# Substitutions in a nanobody designed against FliS

The target was the flagellar secretion chaperone FliS from Alicyclobacillus.

Target sequence: MSYASRASMAYKSTAVQTSNEKLVVMLYDGWLSALEIAKDAIEAGDLARAHTQLVKAQNIVNELNNTLDMQYEVSKQLRQLYEFFLRQLVEANVQKSVQPIVEQYPIVKGLRDTWEQAIKQLGVSTV

Starting nanobody sequence, numbered sequentially along the chain: QWQLVESGGGLVQAGGSLRLSCTASGFTLPILLVGWYRQTAGNEREWVAFITSEGSTLYADSVEGRFTISRDNAKNTVYLQMNSLKPEDTAVYYCAAIAPRGLGFAIDIYWGQGTPVTVSS

Backbone model:
């Protein structure tokens, strides 16, 4: 096996790592989109659409939480954060209220933007 | 060598106020959230408040309206202003940072050493 073959394996590992982190940002973007659509749906009285989008947001939060659980033993303290986000989504859906969505949105956007910054720093470090 | 250094704990009478500080340093990746947990003897650490790097805040129901979290980015310091303190707020308060562990979807909580708060009567 040549040096070029080892270099190819190194690039694939880096690309997979970067793709996984970009998938996290894509999940956060889907979460933000679901929040925006749910808020608009509640304001328009389209409660079925609001329900669908709030459930989509819950599924994204659960996927992020489950991914962490599969890799590492999740501390009860980290789970409290995910439970807080899920509670806000349930409250918005049960009460058809925009207020929990309005509260959650800037936090989720902040997390999303911080992850993007971390990816840029890792990309510079690994490239 | 990451560090989280808390200060500001102490003894205070019910209805009183305290301000906790937490200074973060040495993290190589951006911190997602900085904030506070608290712990009483024999119990798990309980979430209190967090703040994002952009200043968005979140609070546990038990402290909302009484506690205010804020930050000074120039000092890498997060503050917890605790007003209208009650005896049930008595705990060891831990600064916490939620930050990427590295690759994949991994995050972790990083802990300070804790600062005791006692609310009497």
């Amino acid at each position: 096996m040549s040096y070029a073959s080892r270099a190819s394996m190194a690039y694939k590992s880096t690309a997979v790592q970067t793709s996984n982190e970009k998938l996290v940002v894509m999940l956060y973007d889907g979460w933000l989109s679901a929040l925006e659509i749910a808020k608009d749906a509640i304001e328009a009285g389209d409660l079925a659409r609001a329900h669908t989008q709030l459930v989509k947001a819950q599924n994204i939060v659960n996927e992020l939480n489950n991914t962490l659980d599969m890799q590492y033993e999740v501390s009860k303290q980290l789970r409290q954060l995910y439970e807080f986000f899920l509670r806000q989504l349930v409250e918005a859906n049960v009460q058809k209220s925009v207020q929990p969505i309005v509260e959650q949105y800037p936090i989720v956007k902040g997390l999303r933007d911080t992850w993007e910054q971390a990816i840029k720093q890792l990309g510079v470090s690994t490239v | 060598q990451w560090q989280l250094v808390e200060s500001g704990g102490g003894l205070v009478q019910a209805g009183g106020s305290l301000r906790l500080s937490c200074t973060a340093s040495g993290f190589t990746l951006p911190i997602l959230l900085v904030g506070w947990y608290r712990q009483t003897a024999g119990n798990e650490r309980e979430w209190v408040a967090f703040i994002t790097s952009e200043g968005s805040t979140l609070y546990a129901d038990s402290v909302e309206g009484r506690f205010t979290i804020s930050r000074d980015n120039a000092k890498n310091t997060v503050y917890l202003q605790m007003n209208s303190l009650k005896p049930e707020d008595t705990a060891v308060y831990y600064c916490a940072a939620i930050a990427p562990r590295g690759l994949g979807f991994a995050i972790d909580i990083y802990w300070g050493q804790g600062t005791p708060v006692t609310v009497s009567s």

All structures were modelled, and their effects on binding were computed rather than measured.

## The CDR loops and the FliS helices

The first trial put methionine in place of binder Val34 and glycine in place of Ala106. Predicted affinity increased, and the variant became the parent sequence for further substitutions. Position 34 in CDR1 made no stable contact in either form, while position 106 in CDR3 only grazed the target. Elsewhere, binder Trp47 and Phe50 took over from Leu33 against target Leu81, suggesting an indirect benefit.

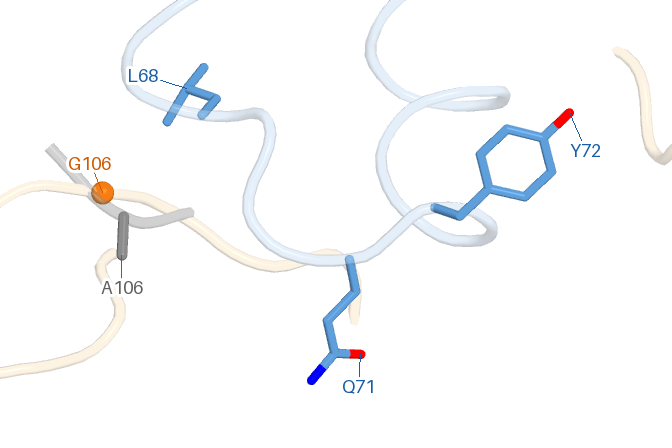
Glycine in place of binder Ala106, with the old residue gray, the new one orange, and target Leu68, Gln71 and Tyr72 blue. These views use one predicted model apiece and draw its polar contacts as dashes; the text goes by what most predictions agree on, which may be fewer bonds.

Asparagine in place of binder Ile98, with tyrosine in place of Pro100, was predicted to impair binding severely, and the pair was discarded. These CDR3 positions had rested against target Leu78 and Trp115, respectively. The variant could not be placed reliably, so disruption of that nonpolar packing remained an inference.

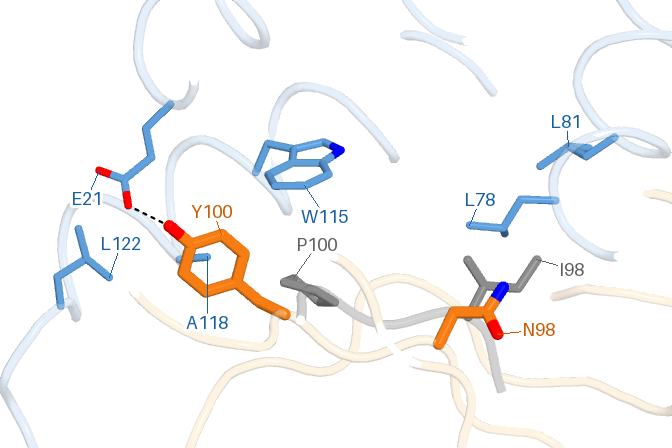
Asparagine in place of binder Ile98 and tyrosine in place of Pro100, with target Leu78, Leu81 and Trp115.

In CDR2, asparagine in place of Thr52 and arginine in place of Glu54 increased predicted affinity, and both were kept. Position 52 exchanged packing against target Ile107 for a hydrogen bond to its backbone. Binder Glu54 had sat near the similarly negative target Asp113, whereas arginine formed a salt bridge with it and lay against target Gly110. Turning repulsion into attraction plausibly helped in this pose, although neither substitution was tested alone.

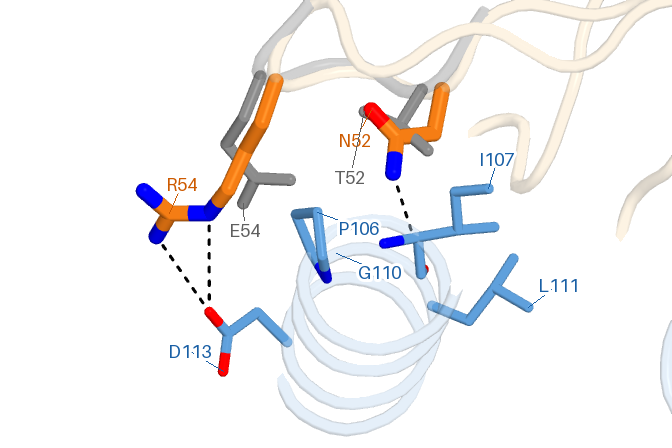
Asparagine in place of binder Thr52 and arginine in place of Glu54, with target Ile107, Gly110 and Asp113.

## CDR3 around target Trp115

With leucine in place of binder Pro100 and phenylalanine in place of Ile107, predicted affinity decreased sharply, so the parent sequence stood. Both original residues had touched target Trp115, and the isoleucine also reached target Leu68 and Leu78. No dependable complex emerged, perhaps because the larger side chains fitted poorly despite being hydrophobic.

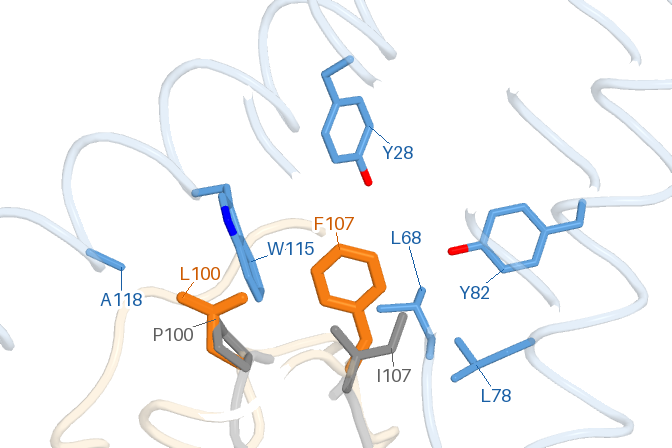
Leucine in place of binder Pro100 and phenylalanine in place of Ile107, with target Leu68, Leu78 and Trp115.

The next trial combined tyrosine in place of binder Ile107 with leucine in place of Asp108. It was predicted to impair binding greatly and was dropped. The tyrosine retained target Leu78 and Trp115 and formed hydrogen bonds to target Tyr28 and Tyr82, but lost Leu68. Position 108 gave up a marginal contact with target Val74. The added hydrogen bonds apparently could not offset the pair's costs, which the contacts did not clearly identify.

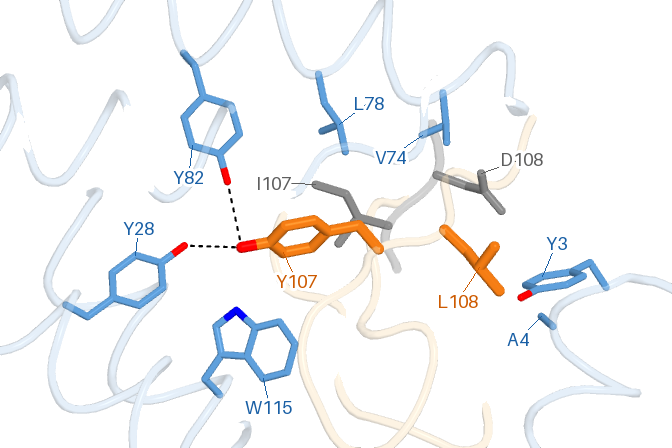
Tyrosine in place of binder Ile107 and leucine in place of Asp108, with target Tyr28, Leu78, Tyr82 and Trp115.

Alanine in place of binder Pro100 and glycine in place of Arg101 caused a large decrease in predicted affinity and were not retained. The proline had lain against target Trp115, while the arginine only brushed target Asp69. The variant's placement was uncertain. Because proline restricts a backbone and glycine frees it, CDR3 may have lost a useful shape.

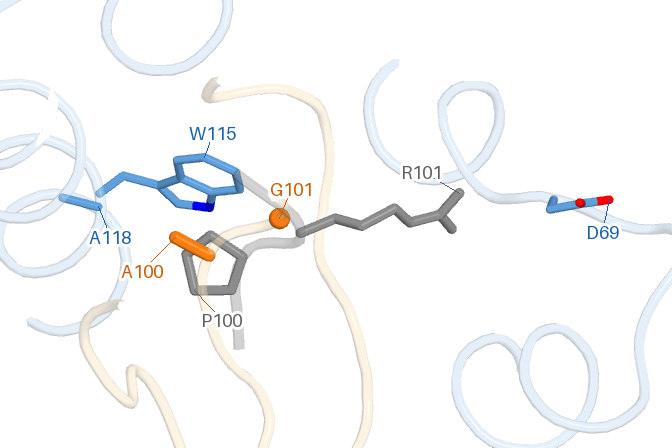
Alanine in place of binder Pro100 and glycine in place of Arg101, overlaid on the earlier pose with target Asp69, Trp115 and Ala118.

## The loops along the C-terminal helix of FliS

Tyrosine in place of Leu29 in CDR1, together with histidine in place of Phe105 in CDR3, was predicted to impair binding, leaving the parent sequence unchanged. Position 29 kept target Leu122 but lost Ala118. The phenylalanine had packed against target Asn20 and Val24, whereas the more polar histidine found no lasting partner. Either loss could have contributed in this pose.

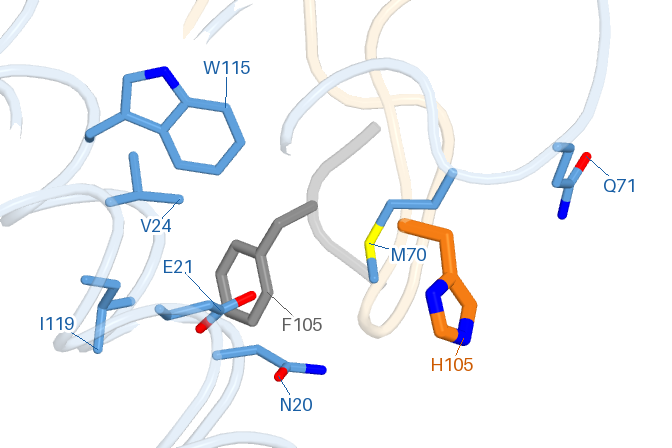
Histidine in place of binder Phe105, with target Asn20, Glu21 and Val24.

With alanine in place of binder Leu29 and tyrosine in place of Arg54, predicted affinity decreased, and the variant was set aside. The short alanine lost target Ala118 and Leu122 and only skimmed Gln121. The tyrosine still touched target Gly110 but offered Asp113 packing and a hydrogen bond instead of a salt bridge. Binder Asn52 and Ser53 also lost hydrogen bonds to the target, so the cost may have been spread over several sites.

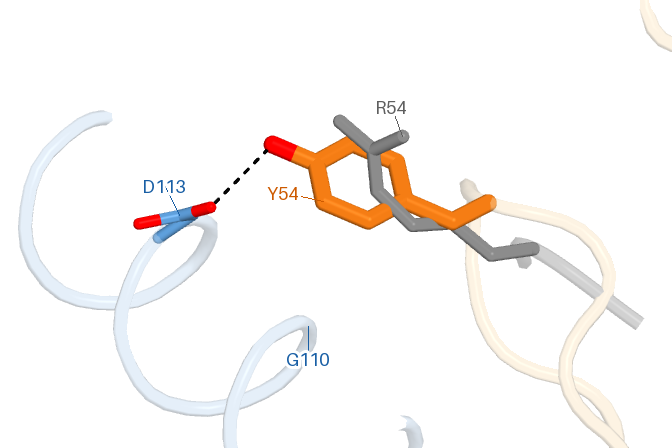
Tyrosine in place of binder Arg54, with target Gly110 and Asp113.

Glycine in place of binder Ser56, tryptophan in place of Ile98 and glycine in place of Phe105 were together predicted to improve binding, and all entered the parent sequence. Where isoleucine had met only target Leu78, the broad tryptophan ring spanned Val74, Gln77, Leu78, Leu81 and Leu111. Position 56 drew back from target Pro106 and Ile107, and position 105 left target Asn20 and Val24. Fuller coverage of the largely hydrophobic patch may have outweighed those losses, though the tryptophan's share was not isolated. The pose also shifted, bringing binder Leu29 and the Pro30 backbone to target Gln117.

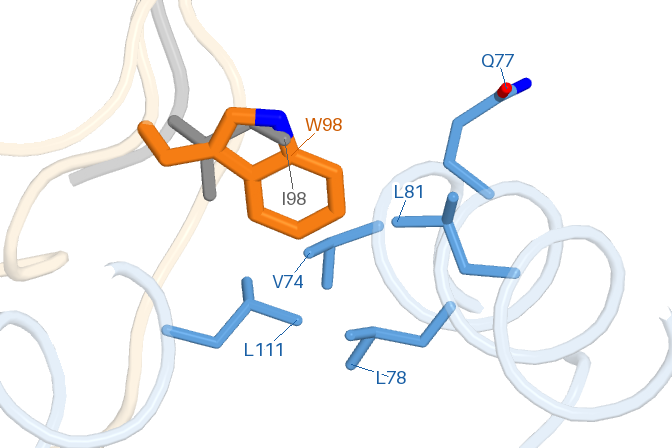
Tryptophan in place of binder Ile98, with the old binder overlaid on the new pose beside target Val74, Gln77, Leu78, Leu81 and Leu111.

The following trial put tyrosine in place of binder Thr28, phenylalanine in place of Gly105 and methionine in place of Ile107. Predicted affinity decreased steeply, and none was kept. The CDR1 tyrosine gained a hydrogen bond to target Ser125, and the phenylalanine reached target Leu23 and Val24. Position 107 kept target Trp115 but traded Thr114 for Leu78. Meanwhile, binder Leu33 left target Gly110, and the binder Gly106 backbone lost its hydrogen bond to target Glu21, suggesting a disturbed fit.

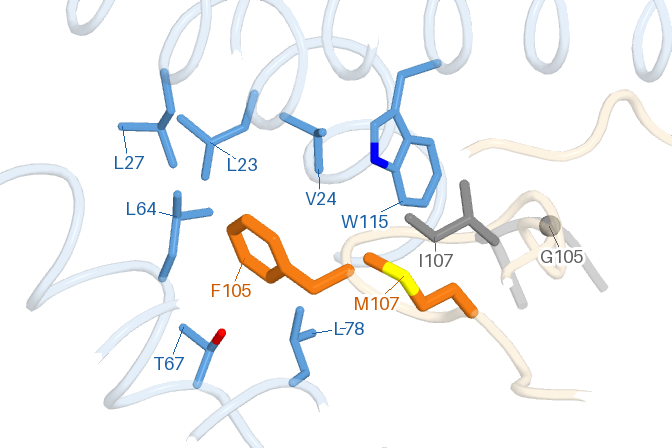
Phenylalanine in place of binder Gly105 and methionine in place of Ile107, with target Leu23, Val24, Leu78 and Trp115.

Glutamate in place of binder Arg54 and threonine in place of Gly102 increased predicted affinity and were carried forward. In the shifted pose, the arginine had no consistent partner, whereas the restored glutamate formed a salt bridge with target Lys109. The preferred charge thus seemed to depend on the pose. Thr102 in CDR3 scarcely reached target Gln121, but neighbouring Arg101 gained a backbone hydrogen bond to it, which may also have helped.

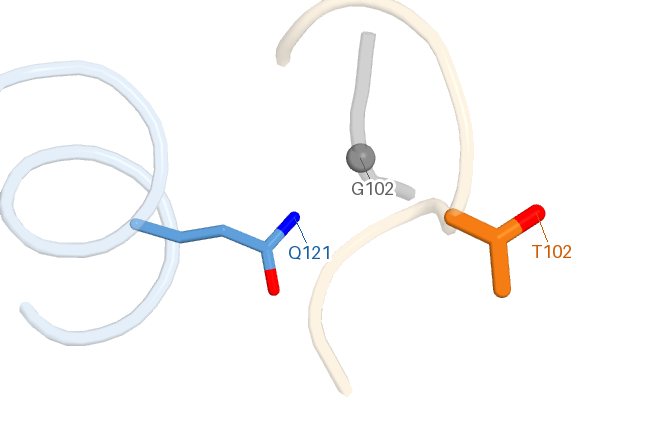
Threonine in place of binder Gly102, with target Gln121.

## Around target Phe84, Glu21 and Val74

Arginine in place of binder Leu58 and leucine in place of Gly106 were predicted to impair binding severely, and the parent sequence was retained. Leu58 in CDR2 had nestled among target Phe84, Phe85, Glu103 and Ile107, while the glycine backbone had bonded to target Glu21. The variant gave no trustworthy pose. A charge on that mostly nonpolar surface, or crowding in CDR3, could have been responsible.

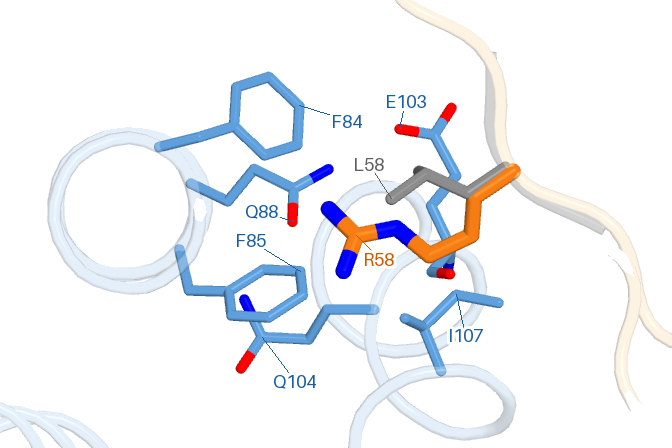
Arginine in place of binder Leu58, overlaid on the earlier pose with target Phe84, Phe85, Glu103 and Ile107.

Isoleucine in place of binder Phe50 and glutamate in place of Gly106 left predicted affinity about the same and were not adopted. The isoleucine preserved CDR2 packing against target Leu81 and Ile107. Position 106 lost its hydrogen bond and brought a negative charge near target Glu21, and the salt bridge to target Lys109 disappeared. New contacts, including those between binder Trp47 and target Gln80, may have compensated.

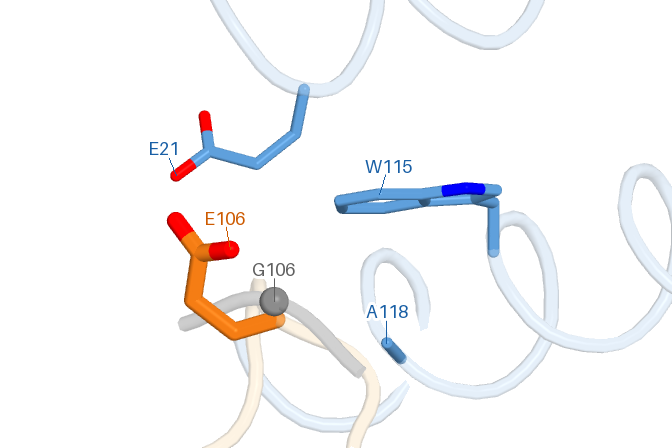
Glutamate in place of binder Gly106, with target Glu21, Trp115 and Ala118.

With leucine in place of binder Thr102 and arginine in place of Gly105, predicted affinity was essentially unchanged, so the parent sequence stayed. Position 102 lost its faint contact with target Gln121. The arginine packed against target Glu21 and Leu122, which glycine had only grazed, and formed a salt bridge with Glu21. The contacts did not explain the lack of benefit.

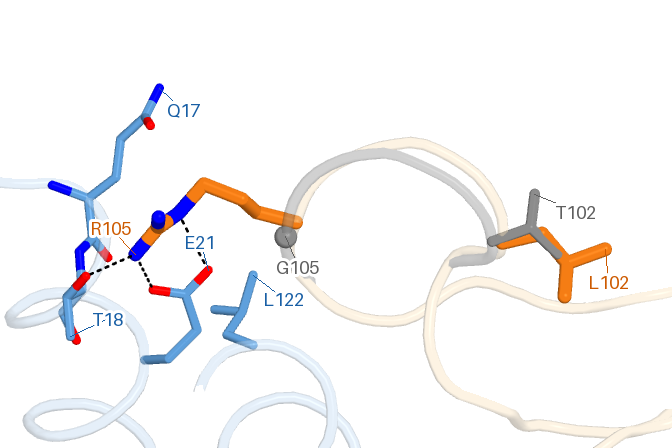
Leucine in place of binder Thr102 and arginine in place of Gly105, with target Glu21 and Leu122.

Serine in place of binder Pro30 and threonine in place of Ile109 made little difference to predicted affinity and were not kept. The CDR1 hydrogen bond to target Gln117 survived, consistent with its use of the backbone at position 30. The smaller threonine loosened CDR3 packing against target Val74 and Gln77, possibly balanced by a new backbone hydrogen bond from binder Trp47 to target Gln80.

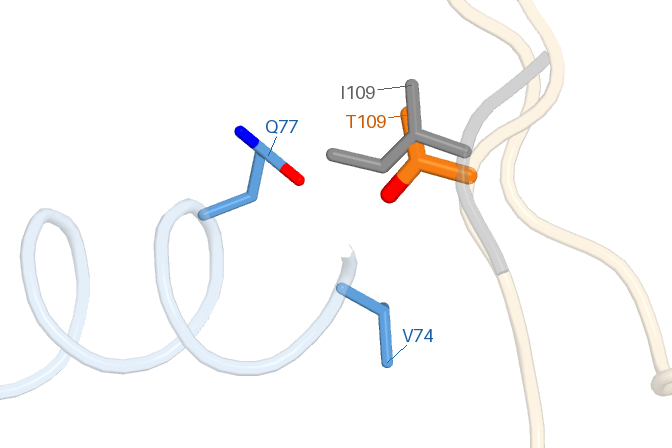
Threonine in place of binder Ile109, with target Val74 and Gln77.

## The interface as a whole

The best design was the parent sequence established when Glu54 was restored alongside Thr102. It differed from the start by Met34, Asn52, Gly56, Trp98, Thr102, Gly105 and Gly106. Its predicted affinity was far higher, and its interface was modelled with confidence.

Final sequence: QWQLVESGGGLVQAGGSLRLSCTASGFTLPILLMGWYRQTAGNEREWVAFINSEGGTLYADSVEGRFTISRDNAKNTVYLQMNSLKPEDTAVYYCAAWAPRTLGGGIDIYWGQGTPVTVSS

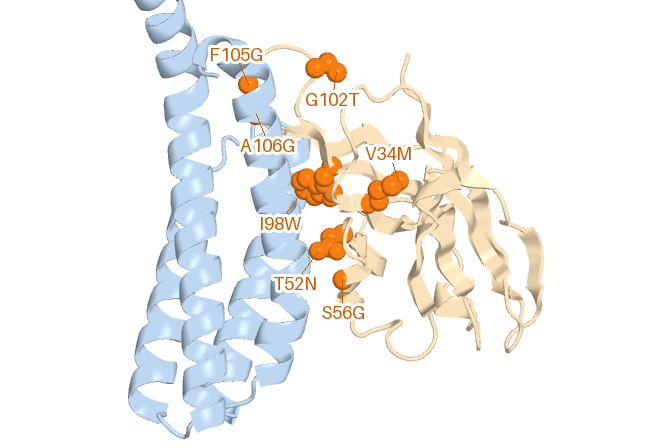
The final complex, with the target pale blue, the binder pale orange and side chains that differ from the start as orange spheres.

The predictions favored hydrophobic coverage of the FliS helices. Binder Trp98 supplied a large ring over target Leu78, Leu81 and Leu111. Binder Leu33, Trp47, Phe50 and Leu58 extended the coverage across target Ile107, Phe84 and Phe85, with isoleucine apparently tolerated at position 50. In CDR3, Pro100 met target Gln117 and Ala118, and binder Ile107 met target Thr114 and Trp115.

Around this core, the favored design used Asn52 to bond to the backbone of target Pro106, and a charge at position 54 opposite to that of its target partner, finally Lys109.

The predictions argued against replacing binder Pro100 or Ile107, since every variant that did so fared far worse, and more tentatively against a charge at position 58. Extra hydrogen bonds or salt bridges did not reliably increase predicted affinity. Because substitutions always came in groups, these preferences for individual positions remained inferences.